Changing a minibinder against a LysR-type helix-turn-helix protein

The target, an HTH lysR-type domain-containing protein from Micrococcales (possibly one domain of it): MHITAVQLMTLVAVADLGSMIAAARSLGYAPSTISAHISAVERHVGTPVVARTADGTRLTPAGRQAVAVARMIVGLYDYLDDLDVTASSRL

The starting design, a minibinder of 93 residues: KKKRIIKKLFEILIEFGLLLLSINGSKYSEEAEDIFSEVRDEVRKKGEINIELVEKAMEIIKKVMEEEGGEKRKELKHLYDKLDDLVEEIKEQ

Modelled complex:
């Protein structure tokens, strides 16, 4: 099973916004899609990355580490997409 | 030509990040983020690869290799070798 950039972007949005519902609104996904993406990340990591709180959603200790790597991966993908678009339109 | 080398570098770093997520998600994740962000930022700012930063990334991979065995160690070795080959290619230019 391979994790996708979209799934990692979802984890980062949940972390930044502190809420799966806010992440769903921000990304334009159904809440069930957000939950599925987080579950896929948790299967890849091997342990829960989020926990529910009275105020929303918090990262577990493993989640903090996963978010650090997720931000890096998403940032690298974003740069690669910019290179591909520029090459296509400027050739 | 330079864009191809940058693309290859970032693909290798993405592969390492994905592998690191699956290993233990912990000890080296923040160090890797720091170094890999510096690699990306230098490329974004200058359009060039800073070999010293890539060599620091290779050191992180080596540290993770020393704690892993079996298939994961082989995968990490493969990524390390790819980066080493890429560094040699950059030095020849």
């Amino acid at each position: 099973m391979h994790i996708t950039a979209v799934q990692l972007m979802t984890l980062v949005a949940v972390a930044d916004l502190g809420s799966m519902i806010a992440a769903a609104r921000s990304l334009g996904y159904a809440p069930s899609t957000i939950s599925a993406h987080i579950s896929a990340v948790e299967r890849h990591v091997g342990t829960p990355v989020v926990a529910r709180t009275a105020d929303g959603t918090r990262l577990t200790p493993a989640g903090r580490q996963a978010v650090a790597v997720a931000r890096m991966i998403v940032g690298l993908y974003d740069y690669l997409d910019d290179l591909d678009v520029t090459a296509s339109s400027r050739l | 030509k330079k864009k191809r080398i940058i693309k290859k570098l970032f693909e290798i770093l993405i592969e390492f990040g994905l592998l690191l997520l699956s290993i233990n998600g912990s000890k080296y994740s923040e160090e890797a983020e720091d170094i890999f962000s510096e690699v990306r930022d230098e490329v974004r700012k200058k359009g060039e690869i800073n070999i010293e930063l890539v060599e620091k990334a290779m050191e992180i991979i080596k540290k993770v290799m020393e704690e892993e065995g079996g298939e994961k160690r082989k995968e990490l070795k493969h990524l390390y070798d790819k980066l080493d080959d890429l560094v040699e290619e950059i030095k020849e230019q």

The site was a largely hydrophobic surface along the target's helix from Gln65 to Leu83, flanked by its Ile3 and His44. The binder's first helix ran along this surface, from Lys3 on the target's Leu83 to Ser22 on the target's His44. Its second helix lay alongside, reaching the target's Gln65, Ala68, Met72 and Tyr79.

Every structure here, and every gain, loss or tie, was computed rather than measured. Each mutant was made from and compared with the parent, meaning the best design up to that point. The changed residues were always the binder's.

1. The first mutant had threonine in place of Ser26, a loop residue that grazed the target's Gln65, and valine in place of Ile90, which had no lasting contact with the target. The pair was expected to make little difference. Thr26 only grazed Gln65 in turn, and Val90 stayed out of the interface. Both were conservative changes, probably too peripheral to matter.

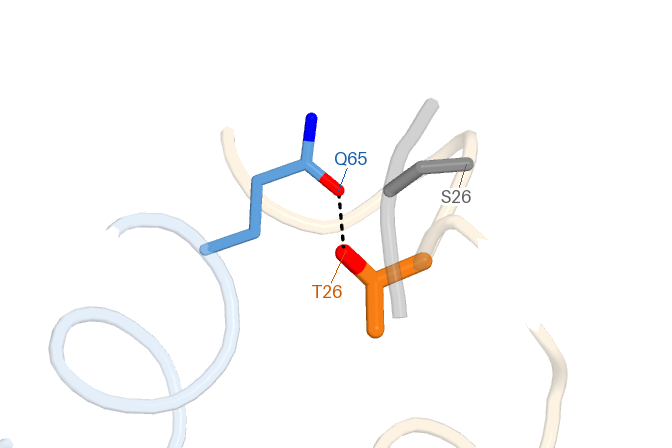
Threonine in place of Ser26 beside the target's Gln65, with the old side chain gray, the new one orange and the target's residues blue. Throughout, dashed lines are the polar contacts of just the one model drawn; the text follows the consensus of the predictions, so the two can differ.

2. Next came asparagine in place of Ser22, which rested against the target's His44. No real effect was expected. Asn22 kept that contact and added a hydrogen bond to the backbone of His44, while the binder's Asn24 reached the target's Val45. A hydrogen bond at the edge of an interface competes with water, which may be why this one bought nothing.

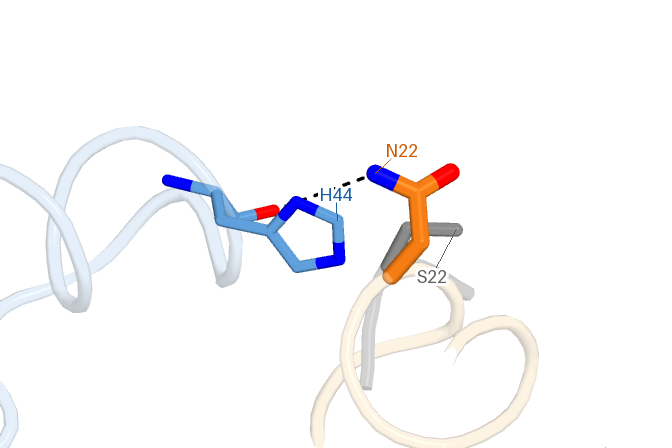
Asparagine in place of Ser22, with the target's His44.

3. This mutant put phenylalanine in place of Leu21, which sat among the target's His44, Ala66 and Val69. The change was expected to hurt. The ring kept those partners and also reached the target's Ile3, Leu8 and Val45, but its neighbors paid for it. The binder's Leu18 lost its contact with Ile3 and its backbone hydrogen bond to His44, and the binder's Ser22 came away from His44. The larger side chain apparently propped this end of the helix off the target.

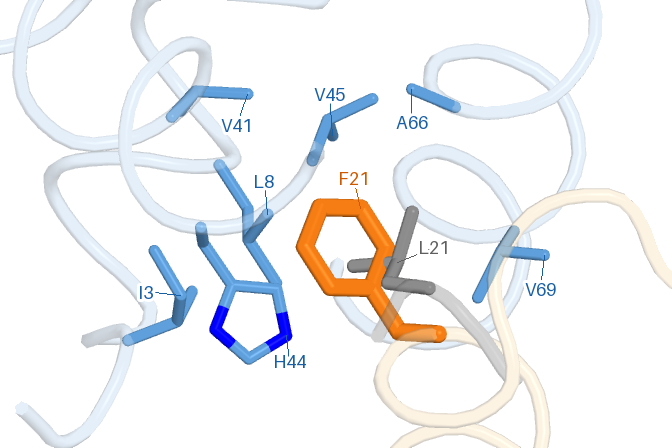
Phenylalanine in place of Leu21, among the target's Ile3, Leu8, His44, Val45, Ala66 and Val69.

4. Alanine went in place of both Glu30, which brushed the target's Ala68, and Val43, which lay on the target's Tyr79. The expected effect was neutral. Ala30 had no steady partner, while Ala43 still touched Tyr79 and made a backbone hydrogen bond to it. The binder's Gly25 gained a backbone hydrogen bond to the target's Gln65 and its Phe36 reached the target's Leu76, but its Glu33 left Ala68. The second helix seemed to resettle without fitting any better.

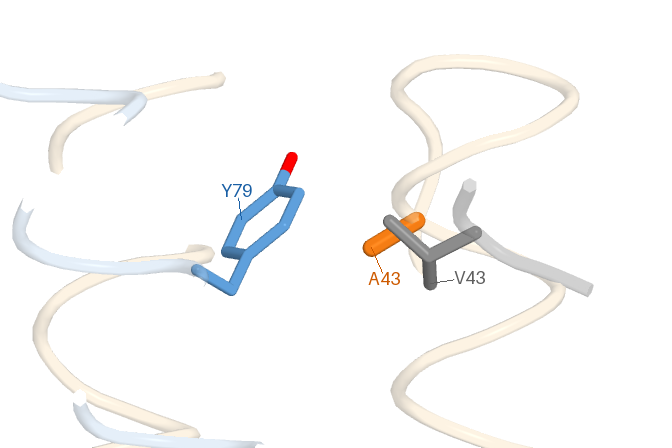
Alanine in place of Val43, with the target's Tyr79.

5. Here valine stood in place of Glu33, which had leaned on the target's Ala68. This was expected to help, and the mutant became the parent. Val33 packed against the target's Val69 and Met72 instead. The binder's Leu21 also reached the target's Ile73, its Asn24 reached Val45, and its Gly25 made a backbone hydrogen bond to Gln65. A carboxylate is costly to shield from water, so a small hydrophobic side chain probably suited this nonpolar patch better and let the nearby loop settle.

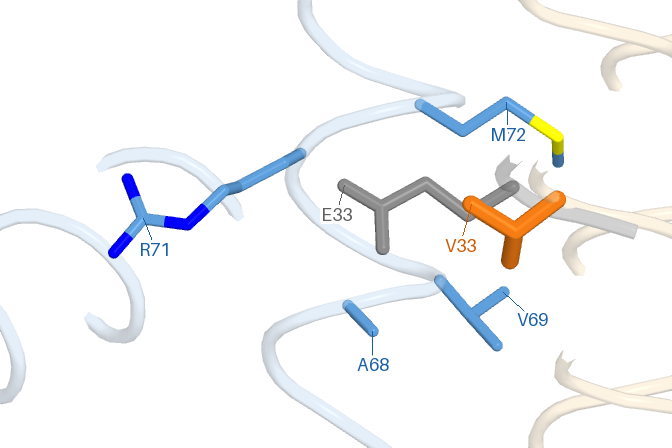
Valine in place of Glu33, near the target's Ala68, Val69, Arg71 and Met72.

6. The next mutant carried lysine in place of Leu18 and lysine in place of Arg44. Leu18 had touched the target's Ile3 and Ile73, with a backbone hydrogen bond to the target's His44, and Arg44 had lain on the target's Tyr79. Together the changes were expected to help, and both were carried forward. Lys18 gave up Ile73 but kept the other contacts, packed on the target's Tyr77, and formed hydrogen bonds to Tyr77 and the backbone of Ile3. Lys44 simply stayed on Tyr79. Lysine offers a hydrocarbon stem and a polar tip, which plausibly suited the mixed surface around position 18, though this mutant alone could not assign the credit.

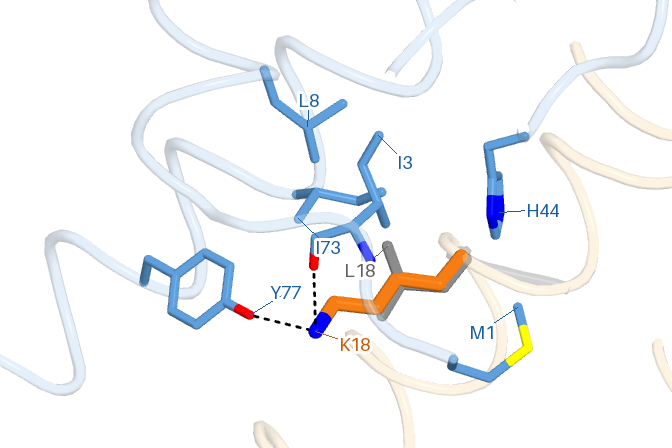
Lysine in place of Leu18, with the target's Ile3, His44, Ile73 and Tyr77.

7. Isoleucine was then tried in place of Glu11, which skimmed the target's Leu80, along with arginine in place of Lys44, which lay on the target's Tyr79. The two were expected neither to help nor to hurt. Ile11 came no closer to Leu80, and Arg44 resumed its place on Tyr79. Since restoring arginine had no evident cost, Lys18 looked the likelier source of the previous gain.

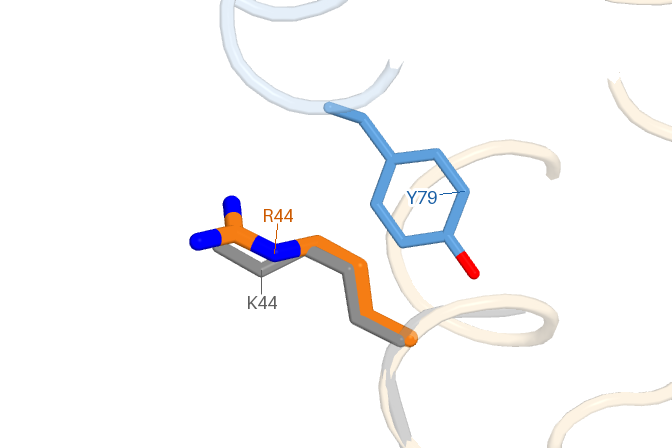
Arginine in place of Lys44, with the target's Tyr79.

8. This mutant had methionine in place of Phe10, which covered the target's Leu76, Tyr79 and Leu80, and alanine in place of Lys44, which touched Tyr79. It was expected to do about as well as the parent. Met10 held Tyr79 and Leu80 but lost Leu76, and Ala44 still met Tyr79. The binder's Leu20 picked up the target's Val69, and its Arg40 picked up Tyr79. Neither the ring at 10 nor the charge at 44 appeared essential.

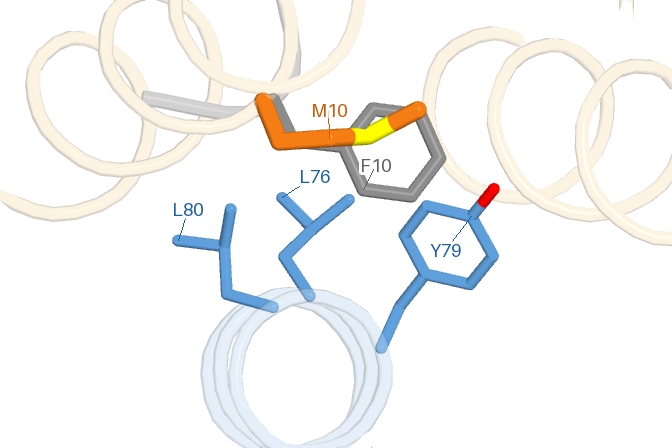
Methionine in place of Phe10, against the target's Leu76, Tyr79 and Leu80.

9. Isoleucine in place of Phe10 was paired with lysine in place of Leu13. Phe10 lay across the target's Leu76, Tyr79 and Leu80, while Leu13 only brushed Leu76. The combination was expected to hurt badly. Ile10 kept all the partners of the ring, Lys13 pressed on Leu76, and the binder's Glu11 reached Leu80, so lost contacts were not the explanation. The likelier cause was the lysine's charge, placed against a hydrophobic residue with no partner to compensate, although that change was not tested alone.

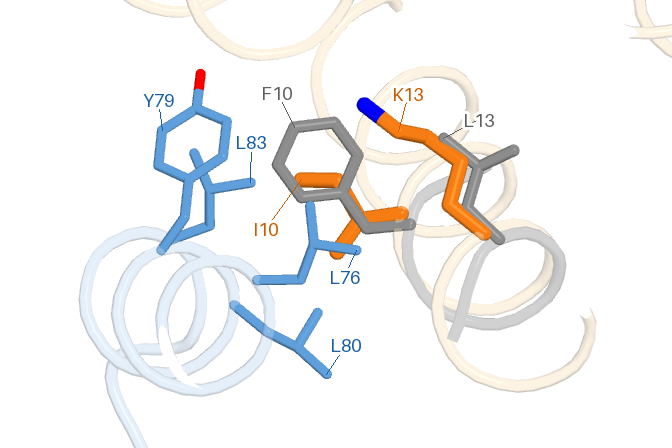
Isoleucine in place of Phe10 and lysine in place of Leu13, with the target's Leu76, Tyr79, Leu80 and Leu83.

10. Then came arginine in place of Lys3 and methionine in place of Leu20, residues that in this parent only grazed the target's Leu83 and Val69, respectively. Little was expected to change. Arg3 packed on Leu83 and formed a salt bridge with the target's Asp84, while Met20 remained marginal. An exposed salt bridge at the tip of a helix often adds little, and that may have been the case here.

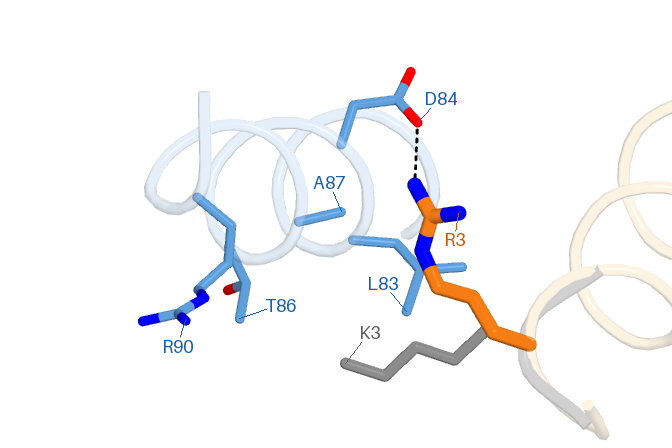
Arginine in place of Lys3, near the target's Leu83, Asp84 and Arg90.

11. Arginine in place of Lys3, at the fringe of the target's Leu83, appeared again, now with tryptophan in place of Ile14, which nestled among the target's Ile73, Leu76 and Tyr77. This mutant was expected to hurt a great deal. Trp14 lost Leu76 and reached toward the target's Ala5. Although the binder's Leu13 took up Leu76, its Lys18 lost the hydrogen bonds to Tyr77 and the backbone of the target's Ile3. Arg3 packed on Leu83 but sat near the like charge of the target's Arg90. Since Arg3 had just been tolerated, the bulky indole crowding Lys18 was the stronger suspect.

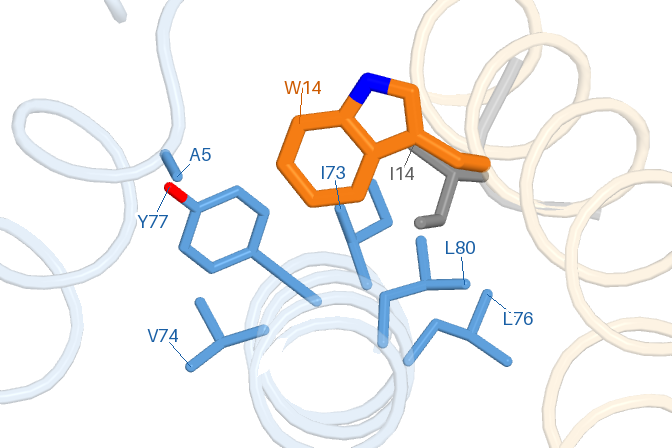
Tryptophan in place of Ile14, among the target's Ala5, Ile73, Leu76 and Tyr77.

12. A single change put valine in place of Leu13, which lightly touched the target's Leu76. It was expected to leave matters as they stood. Val13 packed on Leu76, as Lys13 had in the ninth mutant. The contrast suggested that being nonpolar mattered more at this position than exact size.

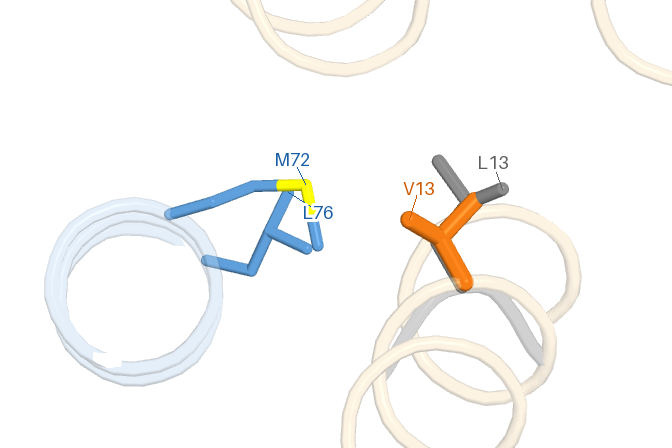
Valine in place of Leu13, with the target's Met72 and Leu76.

13. Glutamine went in place of Glu15, which had no steady target partner, and isoleucine in place of Lys44, on the target's Tyr79. Neither gain nor loss was expected. Gln15 stayed clear of the target, Ile44 lay on Tyr79, and the binder's Leu13 closed on the target's Leu76. Position 44 had now accepted long, short, charged and nonpolar side chains, so it seemed to contribute little that was specific.

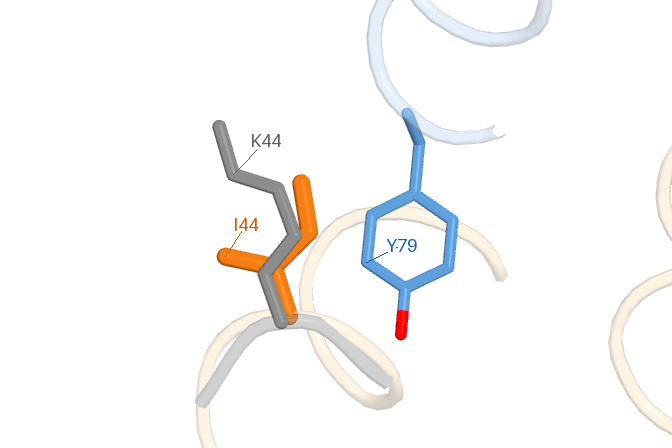
Isoleucine in place of Lys44, with the target's Tyr79.

14. This mutant combined isoleucine in place of Phe10, which spanned the target's Leu76, Tyr79 and Leu80, with threonine in place of Phe36, which rested on the target's Met72. The pair was expected to help, and it became the new parent. Ile10 kept the same partners, and Thr36 touched Leu76 as well as Met72. The binder's Glu11, Leu13 and Arg40 came onto Leu80, Leu76 and Tyr79, respectively. Removing two rings may have let both helices sit closer to the target, but neither change was isolated. The presence of Ile10 here also pointed further toward Lys13 as the trouble in the ninth mutant.

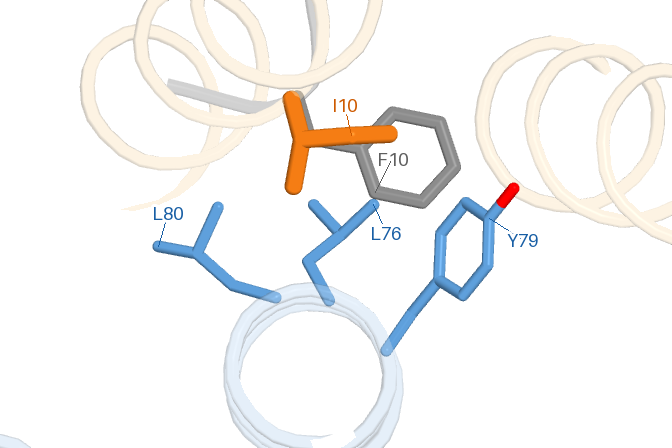
Isoleucine in place of Phe10, against the target's Leu76, Tyr79 and Leu80.

15. Phenylalanine in place of Leu21 returned, together with lysine in place of Arg40. Leu21 by now sat among the target's Leu8, His44, Val45, Ala66 and Val69, and Arg40 lay on its Leu76 and Tyr79. These changes were expected to hurt. Lys40 kept the same partners, and Phe21 spread further, to the target's Ile3, Leu11 and Val41. The binder's Lys18, however, lost its hydrogen bond to the backbone of Ile3 and its own backbone bond to His44. As in the third mutant, the ring seemed to win contacts at the expense of position 18.

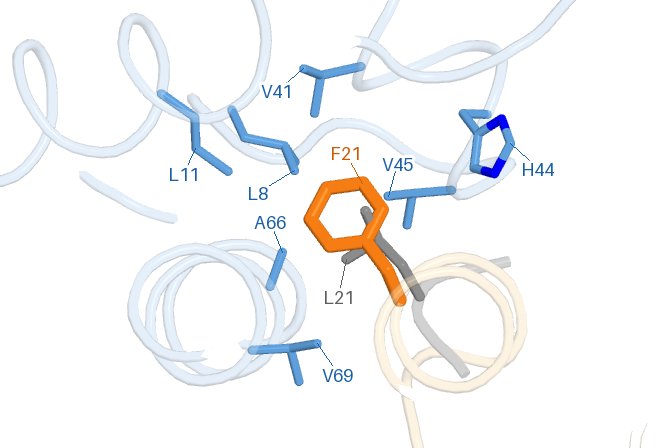
Phenylalanine in place of Leu21, among the target's Leu8, Leu11, Val41, His44, Val45, Ala66 and Val69.

16. Arginine was put in place of Lys7, which lay on the target's Leu80 and Leu83 and formed a salt bridge with its Asp84. With it came valine in place of Ile14, which touched the target's Leu76 and Tyr77. The expected result was a tie. Arg7 only skimmed the old partners, Val14 kept its own, and the binder's Lys18 no longer packed on Tyr77. The salt bridge appeared dispensable, and position 14 seemed to bear a little shrinking far better than a large ring.

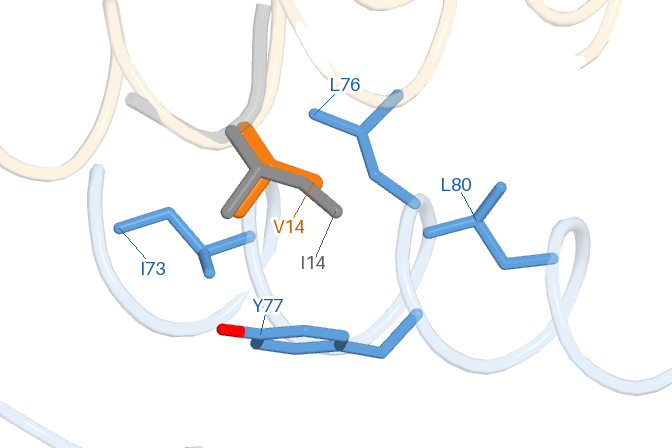
Valine in place of Ile14, with the target's Ile73, Leu76, Tyr77 and Leu80.

17. This mutant had phenylalanine in place of Ile6 and alanine in place of Val43, both of which had touched the target's Tyr79. It was expected to be on a par with the parent. Phe6 shifted to the target's Leu83, and Ala43 stayed on Tyr79. There was probably room at this end of the site to trade one hydrophobic contact for another.

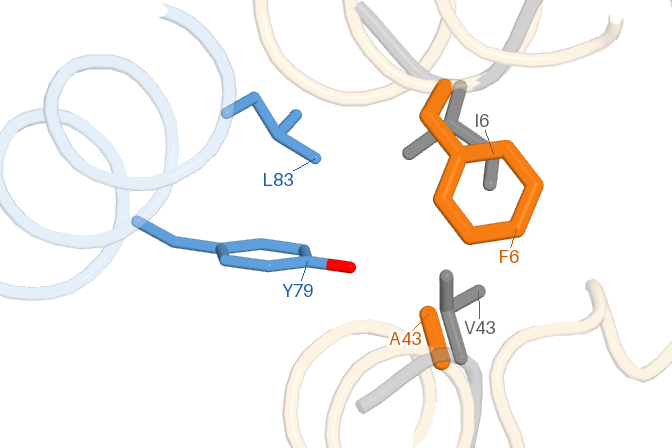
Phenylalanine in place of Ile6 and alanine in place of Val43, with the target's Tyr79 and Leu83.

The best design was the fourteenth mutant, which differed from the start by Ile10, Lys18, Val33, Thr36 and Lys44. It was predicted to be far better than the starting design, and its interface was modelled with confidence.

Its sequence: KKKRIIKKLIEILIEFGKLLLSINGSKYSEEAVDITSEVRDEVKKKGEINIELVEKAMEIIKKVMEEEGGEKRKELKHLYDKLDDLVEEIKEQ

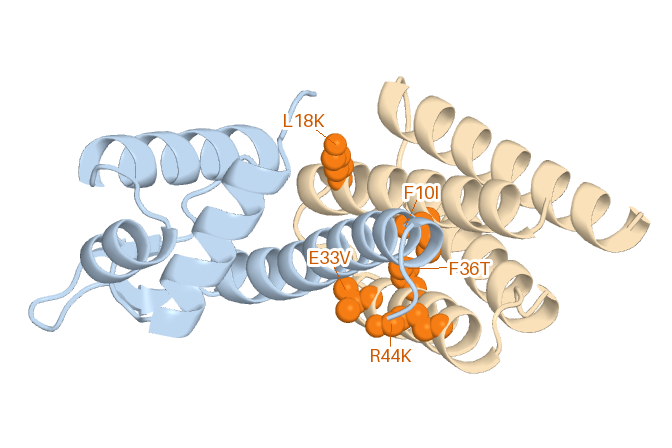
The whole final complex, with the target pale blue, the binder pale orange and the side chains that differ from the start as orange spheres.

The predictions favored a binder that covered the target's hydrophobic helix with side chains of modest size. On the binder's first helix, that meant isoleucine at 10 over the target's Leu76, Tyr79 and Leu80, leucine or valine at 13, isoleucine or valine at 14, and leucine at 21 in the pocket by the target's His44 and Val69. Position 18 was best served by lysine, with hydrogen bonds to the target's Tyr77 and Ile3 backbone. On the second helix, the predictions favored valine at 33 against the target's Val69 and Met72, and threonine at 36 in company with Ile10.

The binder's rim positions, including 3, 6, 7, 22, 43 and 44, were permissive, and extra polar contacts there brought no predicted gain. The things to avoid were an acid at 33, probably a positive charge at 13, and large rings at 21 and probably 14, which went with the loss of hydrogen bonds at position 18.